Student: An exposed phenylalanine lies among the strands of the crossover junction endodeoxyribonuclease RusA, and our antibody Fv is modelled against that face.

The target sequence is: MSKLKLGEELINLTEFFMAMEPPTVTHQEHKVTIVNGRPVFYDPPELKAAKEKLIGNLYKYRIMEPYRTGVRLITKWCFPKKEHKDGEYRITKPDTDNLQKMLKDCMTLVGFWKDDALVASEITEKFWAKTPGIYIRIEEL

The starting design is: VH: EVQLVESGGGLVQPGGSLRLSCAASGFTISSRYIHWVRQAPGKGLEWVARIYARSRTTRYADSVKGRFTISADTSKNTAYLQMNSLRAEDTAVYYCSRNLNPTSPALSVWGQGTLVTVSS VL: DIQMTQSPSSLSASVGDRVTITCRASQDILDFLAWYQQKPGKAPKLLIYSADDLQSGVPSRFSGSRSGTDFTLTISSLQPEDFATYYCQQADFITHTFGQGTKVEIK

The two are predicted to dock like this:
Amino acid sequence: MSKLKLGEELINLTEFFMAMEPPTVTHQEHKVTIVNGRPVFYDPPELKAAKEKLIGNLYKYRIMEPYRTGVRLITKWCFPKKEHKDGEYRITKPDTDNLQKMLKDCMTLVGFWKDDALVASEITEKFWAKTPGIYIRIEEL
Amino acid sequence: EVQLVESGGGLVQPGGSLRLSCAASGFTISSRYIHWVRQAPGKGLEWVARIYARSRTTRYADSVKGRFTISADTSKNTAYLQMNSLRAEDTAVYYCSRNLNPTSPALSVWGQGTLVTVSS
Amino acid sequence: DIQMTQSPSSLSASVGDRVTITCRASQDILDFLAWYQQKPGKAPKLLIYSADDLQSGVPSRFSGSRSGTDFTLTISSLQPEDFATYYCQQADFITHTFGQGTKVEIK
């Protein structure tokens, strides 16, 4: 039995689960310091570390060609459940918008797209989970 | 009570088409994954397809890609499996099922199954 | 895709016996492993999810465990209603592969 090549349609879909403890430190505020009498904005050390961890995990799932058209980004943020029930929605910080901003910045740096403006549709949920990680799916629009 | 009820099975010739329905009650399918799992006579379980109805995200087993389409109609609280270009090896009892919770994809709710027979 | 290999394919046992069924994943699947029981003419029934969590309403004689990519279903004291076929499944967000099944028969 020969295998059919469906590369165009299969290339248009990215889906994976990153096994990791999702970061709880997010892009809330830029820190400001004074250099030569002028304000300079920078990421706090803990935010920089969270981004580096995300980039390191995302790199395992890097794609050969960045998305160049509009996409839908679907995410599930699965935080360690501790005393919560597996599958319970997380209704505490970090906020979903801050998580998504950090993730999209990191995905841009890894090369999923040239500009996160291409993410025209987002569906995101956050949970307490027995198996921590981040589910990611990208669909071309 | 949480229930799934399959319907639409029957006898069909090779190359034919059939549409299965999975009617849900006791919960809303929009927040769940709905799966189709089949079992050929005397054989084991084979996963076929699933859909997350809220986002309409789908996945298919390699054995059915291009021939089967899973869909959902949230207004009718029903999922469907459109089966085209049917082959003898598609003969099976087809179950629909639902995930346990959003972070545990194990299949906790099952229908009774519907028999599809593909034969000349 | 990942292959799920169950062993044994079948076994014979008596009421009261301790029964162990194993399932090996061809790749790391974390804790994303479920166990199902199926009796003839019936739909499968979830027993264990996430490798070792007991589903609501399932008797405590059933348990699951994981060591790397090896997963085990144990029935501590087999009851007459436990004669059935058991399936493991990779149950994660992306892939949903079943093992081939293990038939547990009365001796």

Tutor: Every structure and binding change here comes from a computer model judging predicted interfaces, with nothing measured. Numbering is sequential along each chain. Binder residues carry VH or VL, while target residues, like that phenylalanine, F17, have no prefix.

Student: The starting design is our template. VH Y33 in CDR-H1 rests against K76, and VH R59 in CDR-H2 forms a salt bridge with E15. How would VH Y33→G with VH R59→Y change engagement?

Tutor: Predicted engagement is about unchanged, so the template stays. The glycine has no steady contact, the new tyrosine only grazes E15, and VH Y52 loses its hydrogen bond to E125. Neither original side chain seems essential.

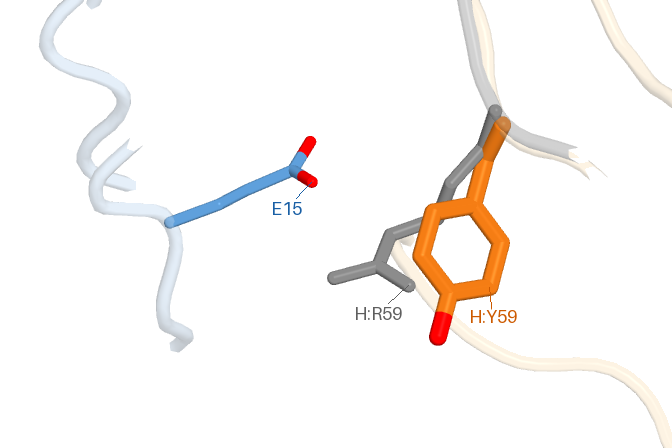
VH R59→Y beside E15, with the old side chain gray, the new one orange and target residues blue. Dashes in these pictures mark polar contacts in a single prediction; the text goes by what most predictions agree on, which may be fewer bonds.

Student: Is binding enhanced by VH Y33→F alone, which removes the hydroxyl from the ring touching K76?

Tutor: No, it is predicted to be essentially unaltered. Phenylalanine only brushes K76, suggesting that the hydroxyl and the closer contact contribute little.

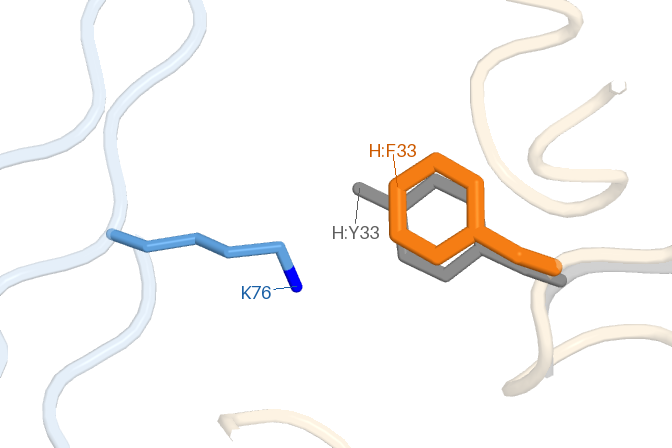
VH Y33→F beside K76.

Student: VL L30 in CDR-L1 touches F17 and A19. VL S50 in CDR-L2 lies against K130 and makes a backbone hydrogen bond to it. True or false: VL L30→F with VL S50→K would outperform the template.

Tutor: False, it is expected to underperform. The phenylalanine keeps A19 but loses F17. The lysine keeps the K130 contacts and adds a salt bridge to D86. Lost hydrophobic contact or positive charge beside K130 may outweigh that bridge, but the swaps can't be separated.

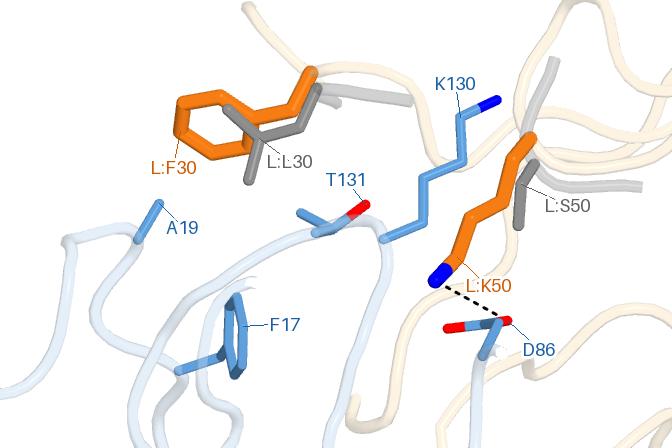
VL S50→K and VL L30→F with F17, A19, D86, K130 and T131.

Student: VL F32, also in CDR-L1, sits against F17 and T131. What would VL F32→D do to engagement?

Tutor: It weakens modelled engagement. Aspartate leaves F17 and scarcely reaches T131. VL L30 also loses A19, and the hydrogen bonds from VH S104 to D86 and VL S50 to K130 disappear. A short, charged side chain is probably poor cover for an aromatic ring.

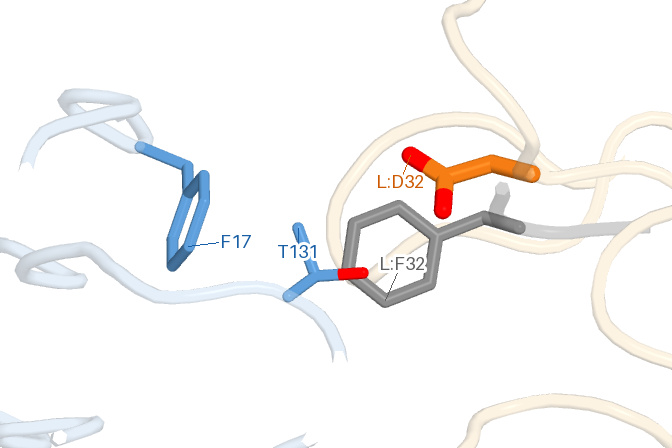
VL F32→D with F17 and T131.

Student: Is binding enhanced by VH R59→F with VL S50→V, replacing the arginine paired with E15 and the serine against K130?

Tutor: No, predicted binding is diminished. Valine preserves the K130 contacts, but phenylalanine finds no steady partner. VH R54 loses its salt bridge to E125, while VH T57 gains contact with E139. Lost charge pairing could matter, although the earlier candidate lacking VH R59 tied, so its bridge alone is an unlikely explanation.

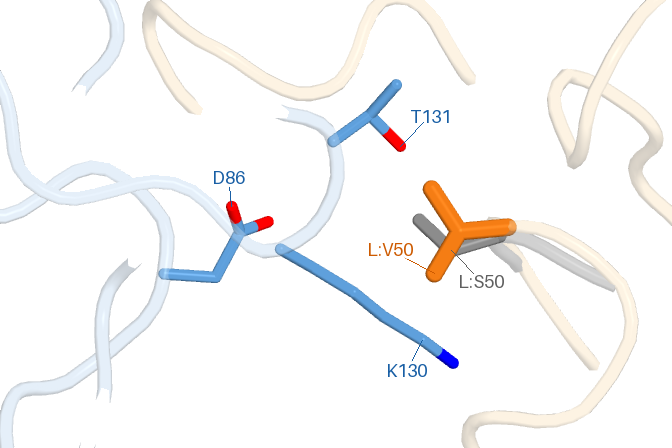
VL S50→V with D86, K130 and T131.

Student: VH S104 in CDR-H3 hydrogen-bonds to D86, and VL D31 in CDR-L1 skims K130 and T131. True or false: VH S104→T with VL D31→K would beat the template.

Tutor: False, it is predicted to bind less well. Threonine keeps the D86 bond and VH R54 gains one to Y89, but the lysine has no steady contact and VL S50 loses hold of K130. Reversing a charge near K130 is a plausible cause, though this pair doesn't isolate it.

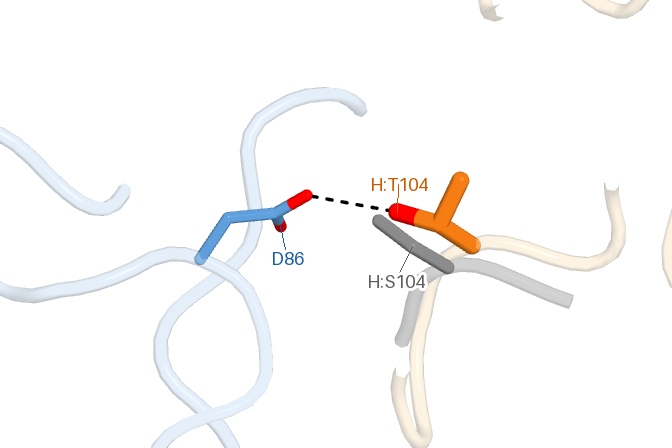
VH S104→T beside D86.

Student: How would VL S50→N alone change engagement, given the serine's packing and backbone bond with K130?

Tutor: It leaves computed engagement about the same. Asparagine still leans on K130 without the hydrogen bond, so that bond looks dispensable.

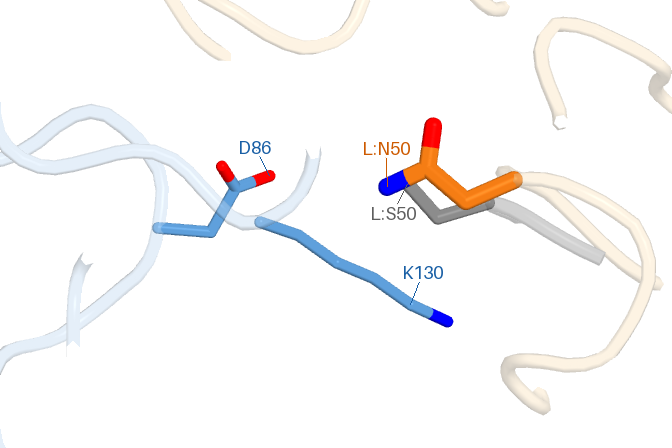
VL S50→N with D86 and K130.

Student: VL F32→V trades the ring against F17 and T131 for a small hydrophobic branch. Is binding enhanced?

Tutor: No, it is diminished in the model. Valine misses F17 and only grazes T131, while VL L30 loses A19 and VL F93 loses K76. Hydrophobicity without reach seems insufficient.

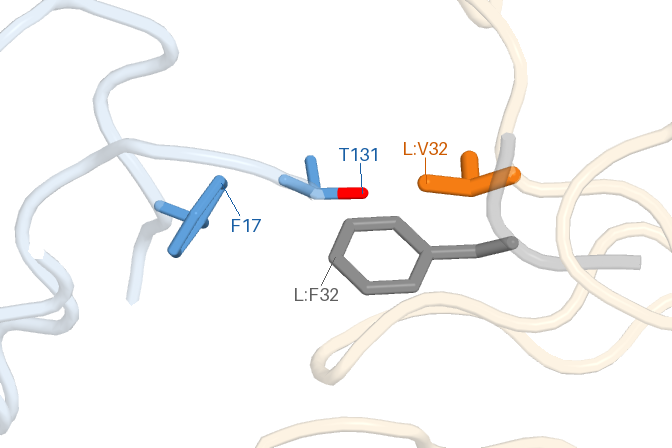
VL F32→V with F17 and T131.

Student: VH Y52 in CDR-H2 hydrogen-bonds to E125, and VL F32 covers F17 and T131. True or false: VH Y52→I with VL F32→L would outperform the template.

Tutor: False, it is expected to fall short. Isoleucine cannot make that bond and merely brushes Y135. Leucine holds T131 but not F17. Either loss could contribute.

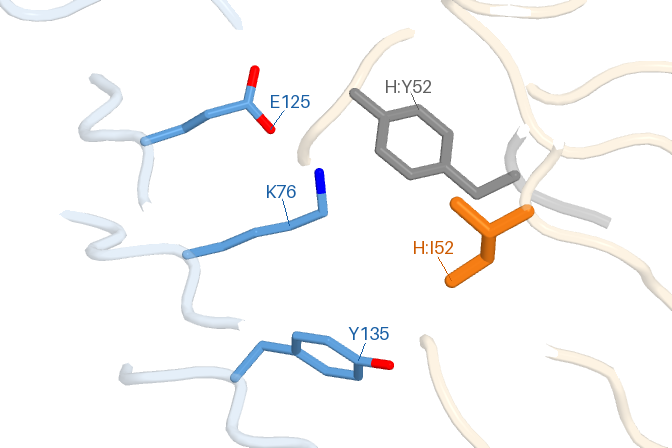
VH Y52→I with K76, E125 and Y135.

Student: How would VL F32→H, another ring in place of the one touching F17 and T131, change engagement?

Tutor: It weakens predicted engagement. Histidine touches both residues, so the contacts don't explain the drop. Its smaller, more polar ring may suit F17 less well.

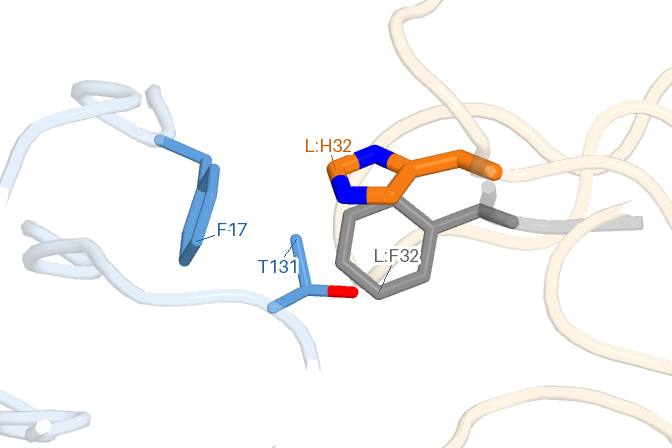
VL F32→H with F17 and T131.

Student: In CDR-H3, VH T103 hydrogen-bonds to D86 and the G87 backbone, and nestles against G87, F127 and A129. VH S104 also bonds to D86. Is binding enhanced by VH T103→I with VH S104→N?

Tutor: Yes, predicted binding is enhanced, and this candidate becomes the template. Isoleucine gives up threonine's hydrogen bonds, keeps its packing and reaches C78, while asparagine retains the D86 bond. VH R54 now bonds to Y89, VH P102 trades its G87 contact for a backbone bond to K76, and VL I94 loses F16. A larger hydrophobic side chain probably suits the patch around C78 and F127, but the credit belongs to the pair.

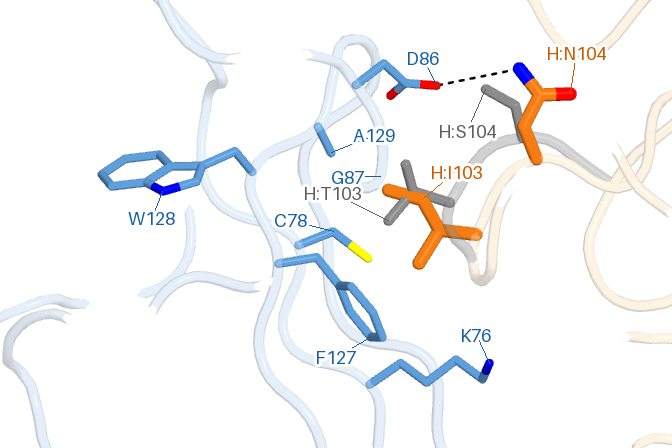
VH T103→I and VH S104→N with K76, C78, D86, G87, F127, W128 and A129.

Student: VL S50 still has its packing and backbone bond with K130. True or false: VL S50→H would outperform this template.

Tutor: False, the two are predicted to tie, so serine stays. Histidine touches D86 and K130 without the backbone bond. VL D31 gains a hydrogen bond to T131 as VH N104 loses its bond to D86, and these changes may cancel.

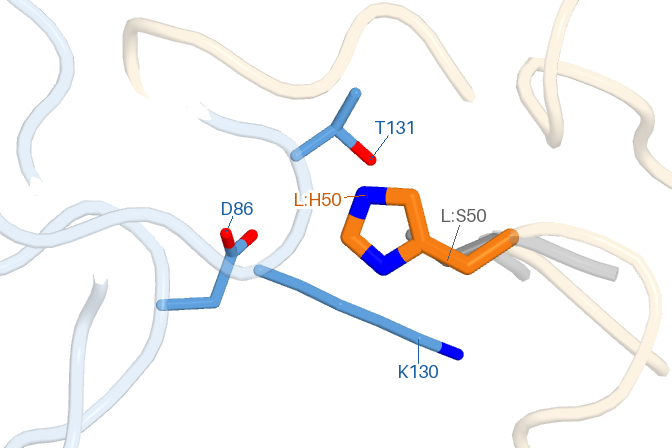
VL S50→H with D86, K130 and T131.

Student: VH S55 in CDR-H2 now only skims I74 and I123, VL S50 holds K130, and VL F93 in CDR-L3 contacts F17, K76 and Y135. How would VH S55→D, VL S50→H and VL F93→M together change engagement?

Tutor: They strengthen modelled engagement, and all three enter the template. Aspartate settles against I123, histidine against K130, and methionine against F17 and Y135. VL D31 bonds to T131 and VL I94 regains F16, although VH Y52, VH P102 and VH N104 lose their hydrogen bonds to the target. Histidine alone tied, which points toward the other swaps or the combination. Flexible methionine may fit well between the target's rings.

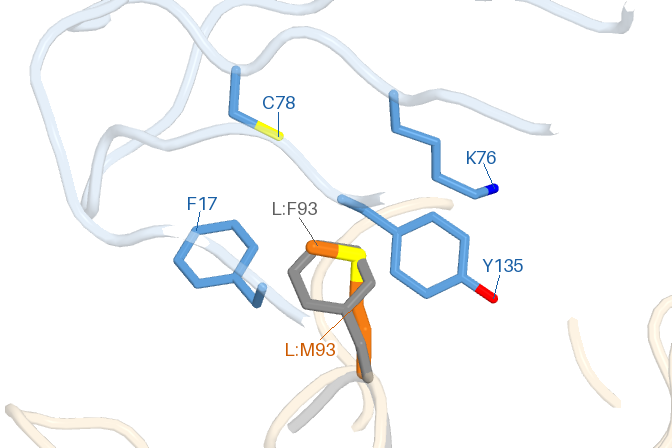
VL F93→M with F17, K76, C78 and Y135.

Student: VH Y33 now just grazes K76, and VL H50 rests on K130. Is binding enhanced by VH Y33→K with VL H50→R?

Tutor: No, predicted binding is greatly diminished. Lysine has no steady contact, while arginine touches K130 and makes a backbone bond to it. K76 even gains a salt bridge from VH D55 and contact with VL M93, so the contacts don't explain the fall. Repulsion from added positive charge near K76 and K130 is a reasonable guess.

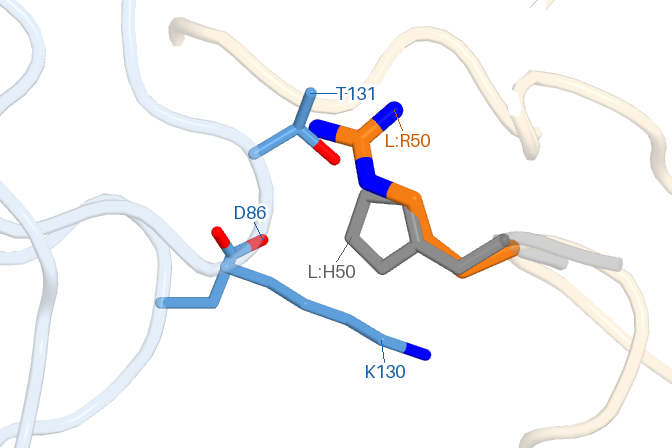
VL H50→R with D86, K130 and T131.

Student: VH D55 touches I123, VL F32 touches F17 and T131, and VL M93 touches F17 and Y135. True or false: VH D55→S, VL F32→P and VL M93→N would beat the template.

Tutor: False, this candidate is expected to do far worse. Serine contacts I74 and I123, VH T57 reaches I74, and VH Y52 recovers E125. But proline hardly reaches T131, and asparagine keeps only Y135. Both VL positions abandon F17, which likely outweighs the VH gains.

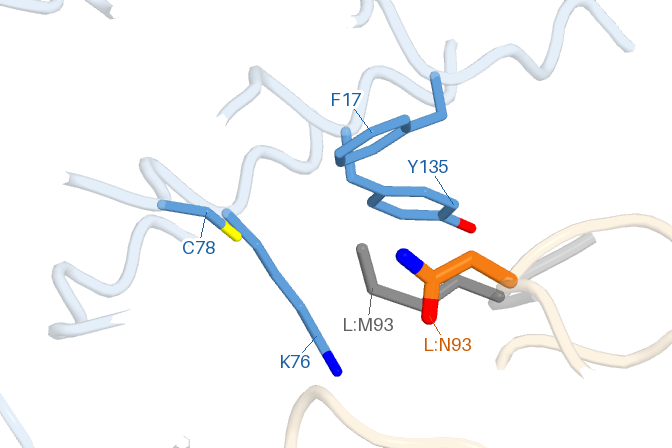
VL M93→N with F17, K76, C78 and Y135.

Student: How would VH Y33→P change engagement, given the tyrosine's faint contact with K76?

Tutor: It strengthens predicted engagement and joins the template. Proline has no steady target contact, but VH D55 forms a salt bridge with K76, VH R56 meets I123, and VL L30 regains A19. The benefit is probably indirect. The candidate with glycine here only tied, albeit with another swap, so proline's backbone constraint may matter beyond removing the ring.

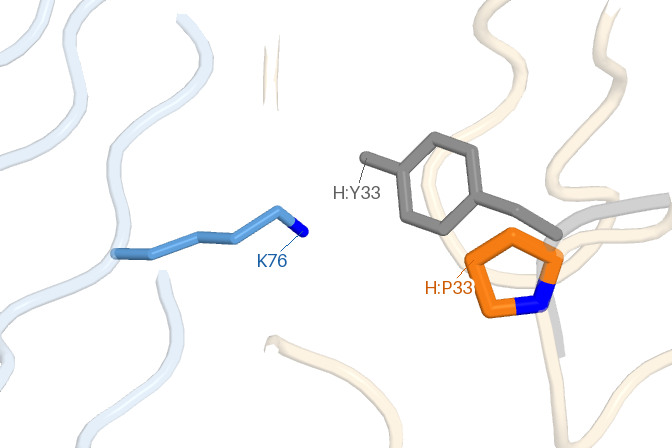
VH Y33→P beside K76.

Student: Which design comes out best overall?

Tutor: That template, which is predicted to bind far better than the start and has a confidently modelled interface. It carries VH Y33→P, VH S55→D, VH T103→I, VH S104→N, VL S50→H and VL F93→M.

Its sequence is: VH: EVQLVESGGGLVQPGGSLRLSCAASGFTISSRPIHWVRQAPGKGLEWVARIYARDRTTRYADSVKGRFTISADTSKNTAYLQMNSLRAEDTAVYYCSRNLNPINPALSVWGQGTLVTVSS VL: DIQMTQSPSSLSASVGDRVTITCRASQDILDFLAWYQQKPGKAPKLLIYHADDLQSGVPSRFSGSRSGTDFTLTISSLQPEDFATYYCQQADMITHTFGQGTKVEIK

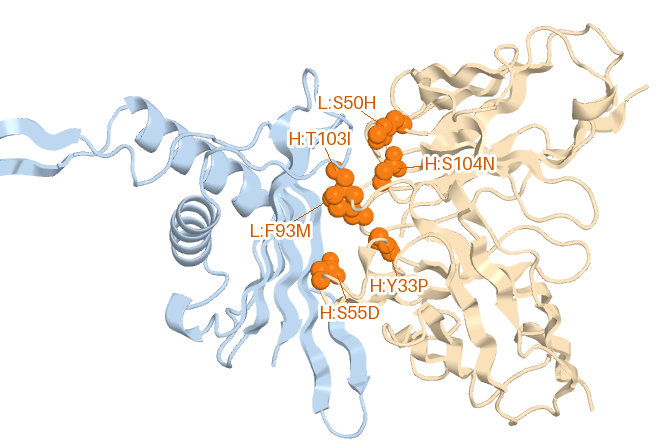
The whole final complex, with the target pale blue, the binder pale orange and side chains that differ from the start as orange spheres.

Student: What does this target want from a binder?

Tutor: The predictions favor hydrophobic cover over F17 and its neighbors, supplied by VL L30, VL F32, VL M93 and VL I94. The evidence is clearest for phenylalanine at VL 32, where aspartate, valine and histidine each score as setbacks. In CDR-H3, the favored design puts VH P102 on F127 and VH I103 across C78, F127 and A129, with polar VH N101 bonding to D86.

Around those patches, it pairs opposite charges: VL D52 and VL D53 with K130, VH D55 with K76, and VH R50 and VH R59 with E15. Proline is favored at VH 33, and VL 50 tolerates serine, asparagine or histidine. The predictions argue against uncovering F17 and, less certainly because those swaps came in pairs, against adding lysine or arginine near K76 and K130.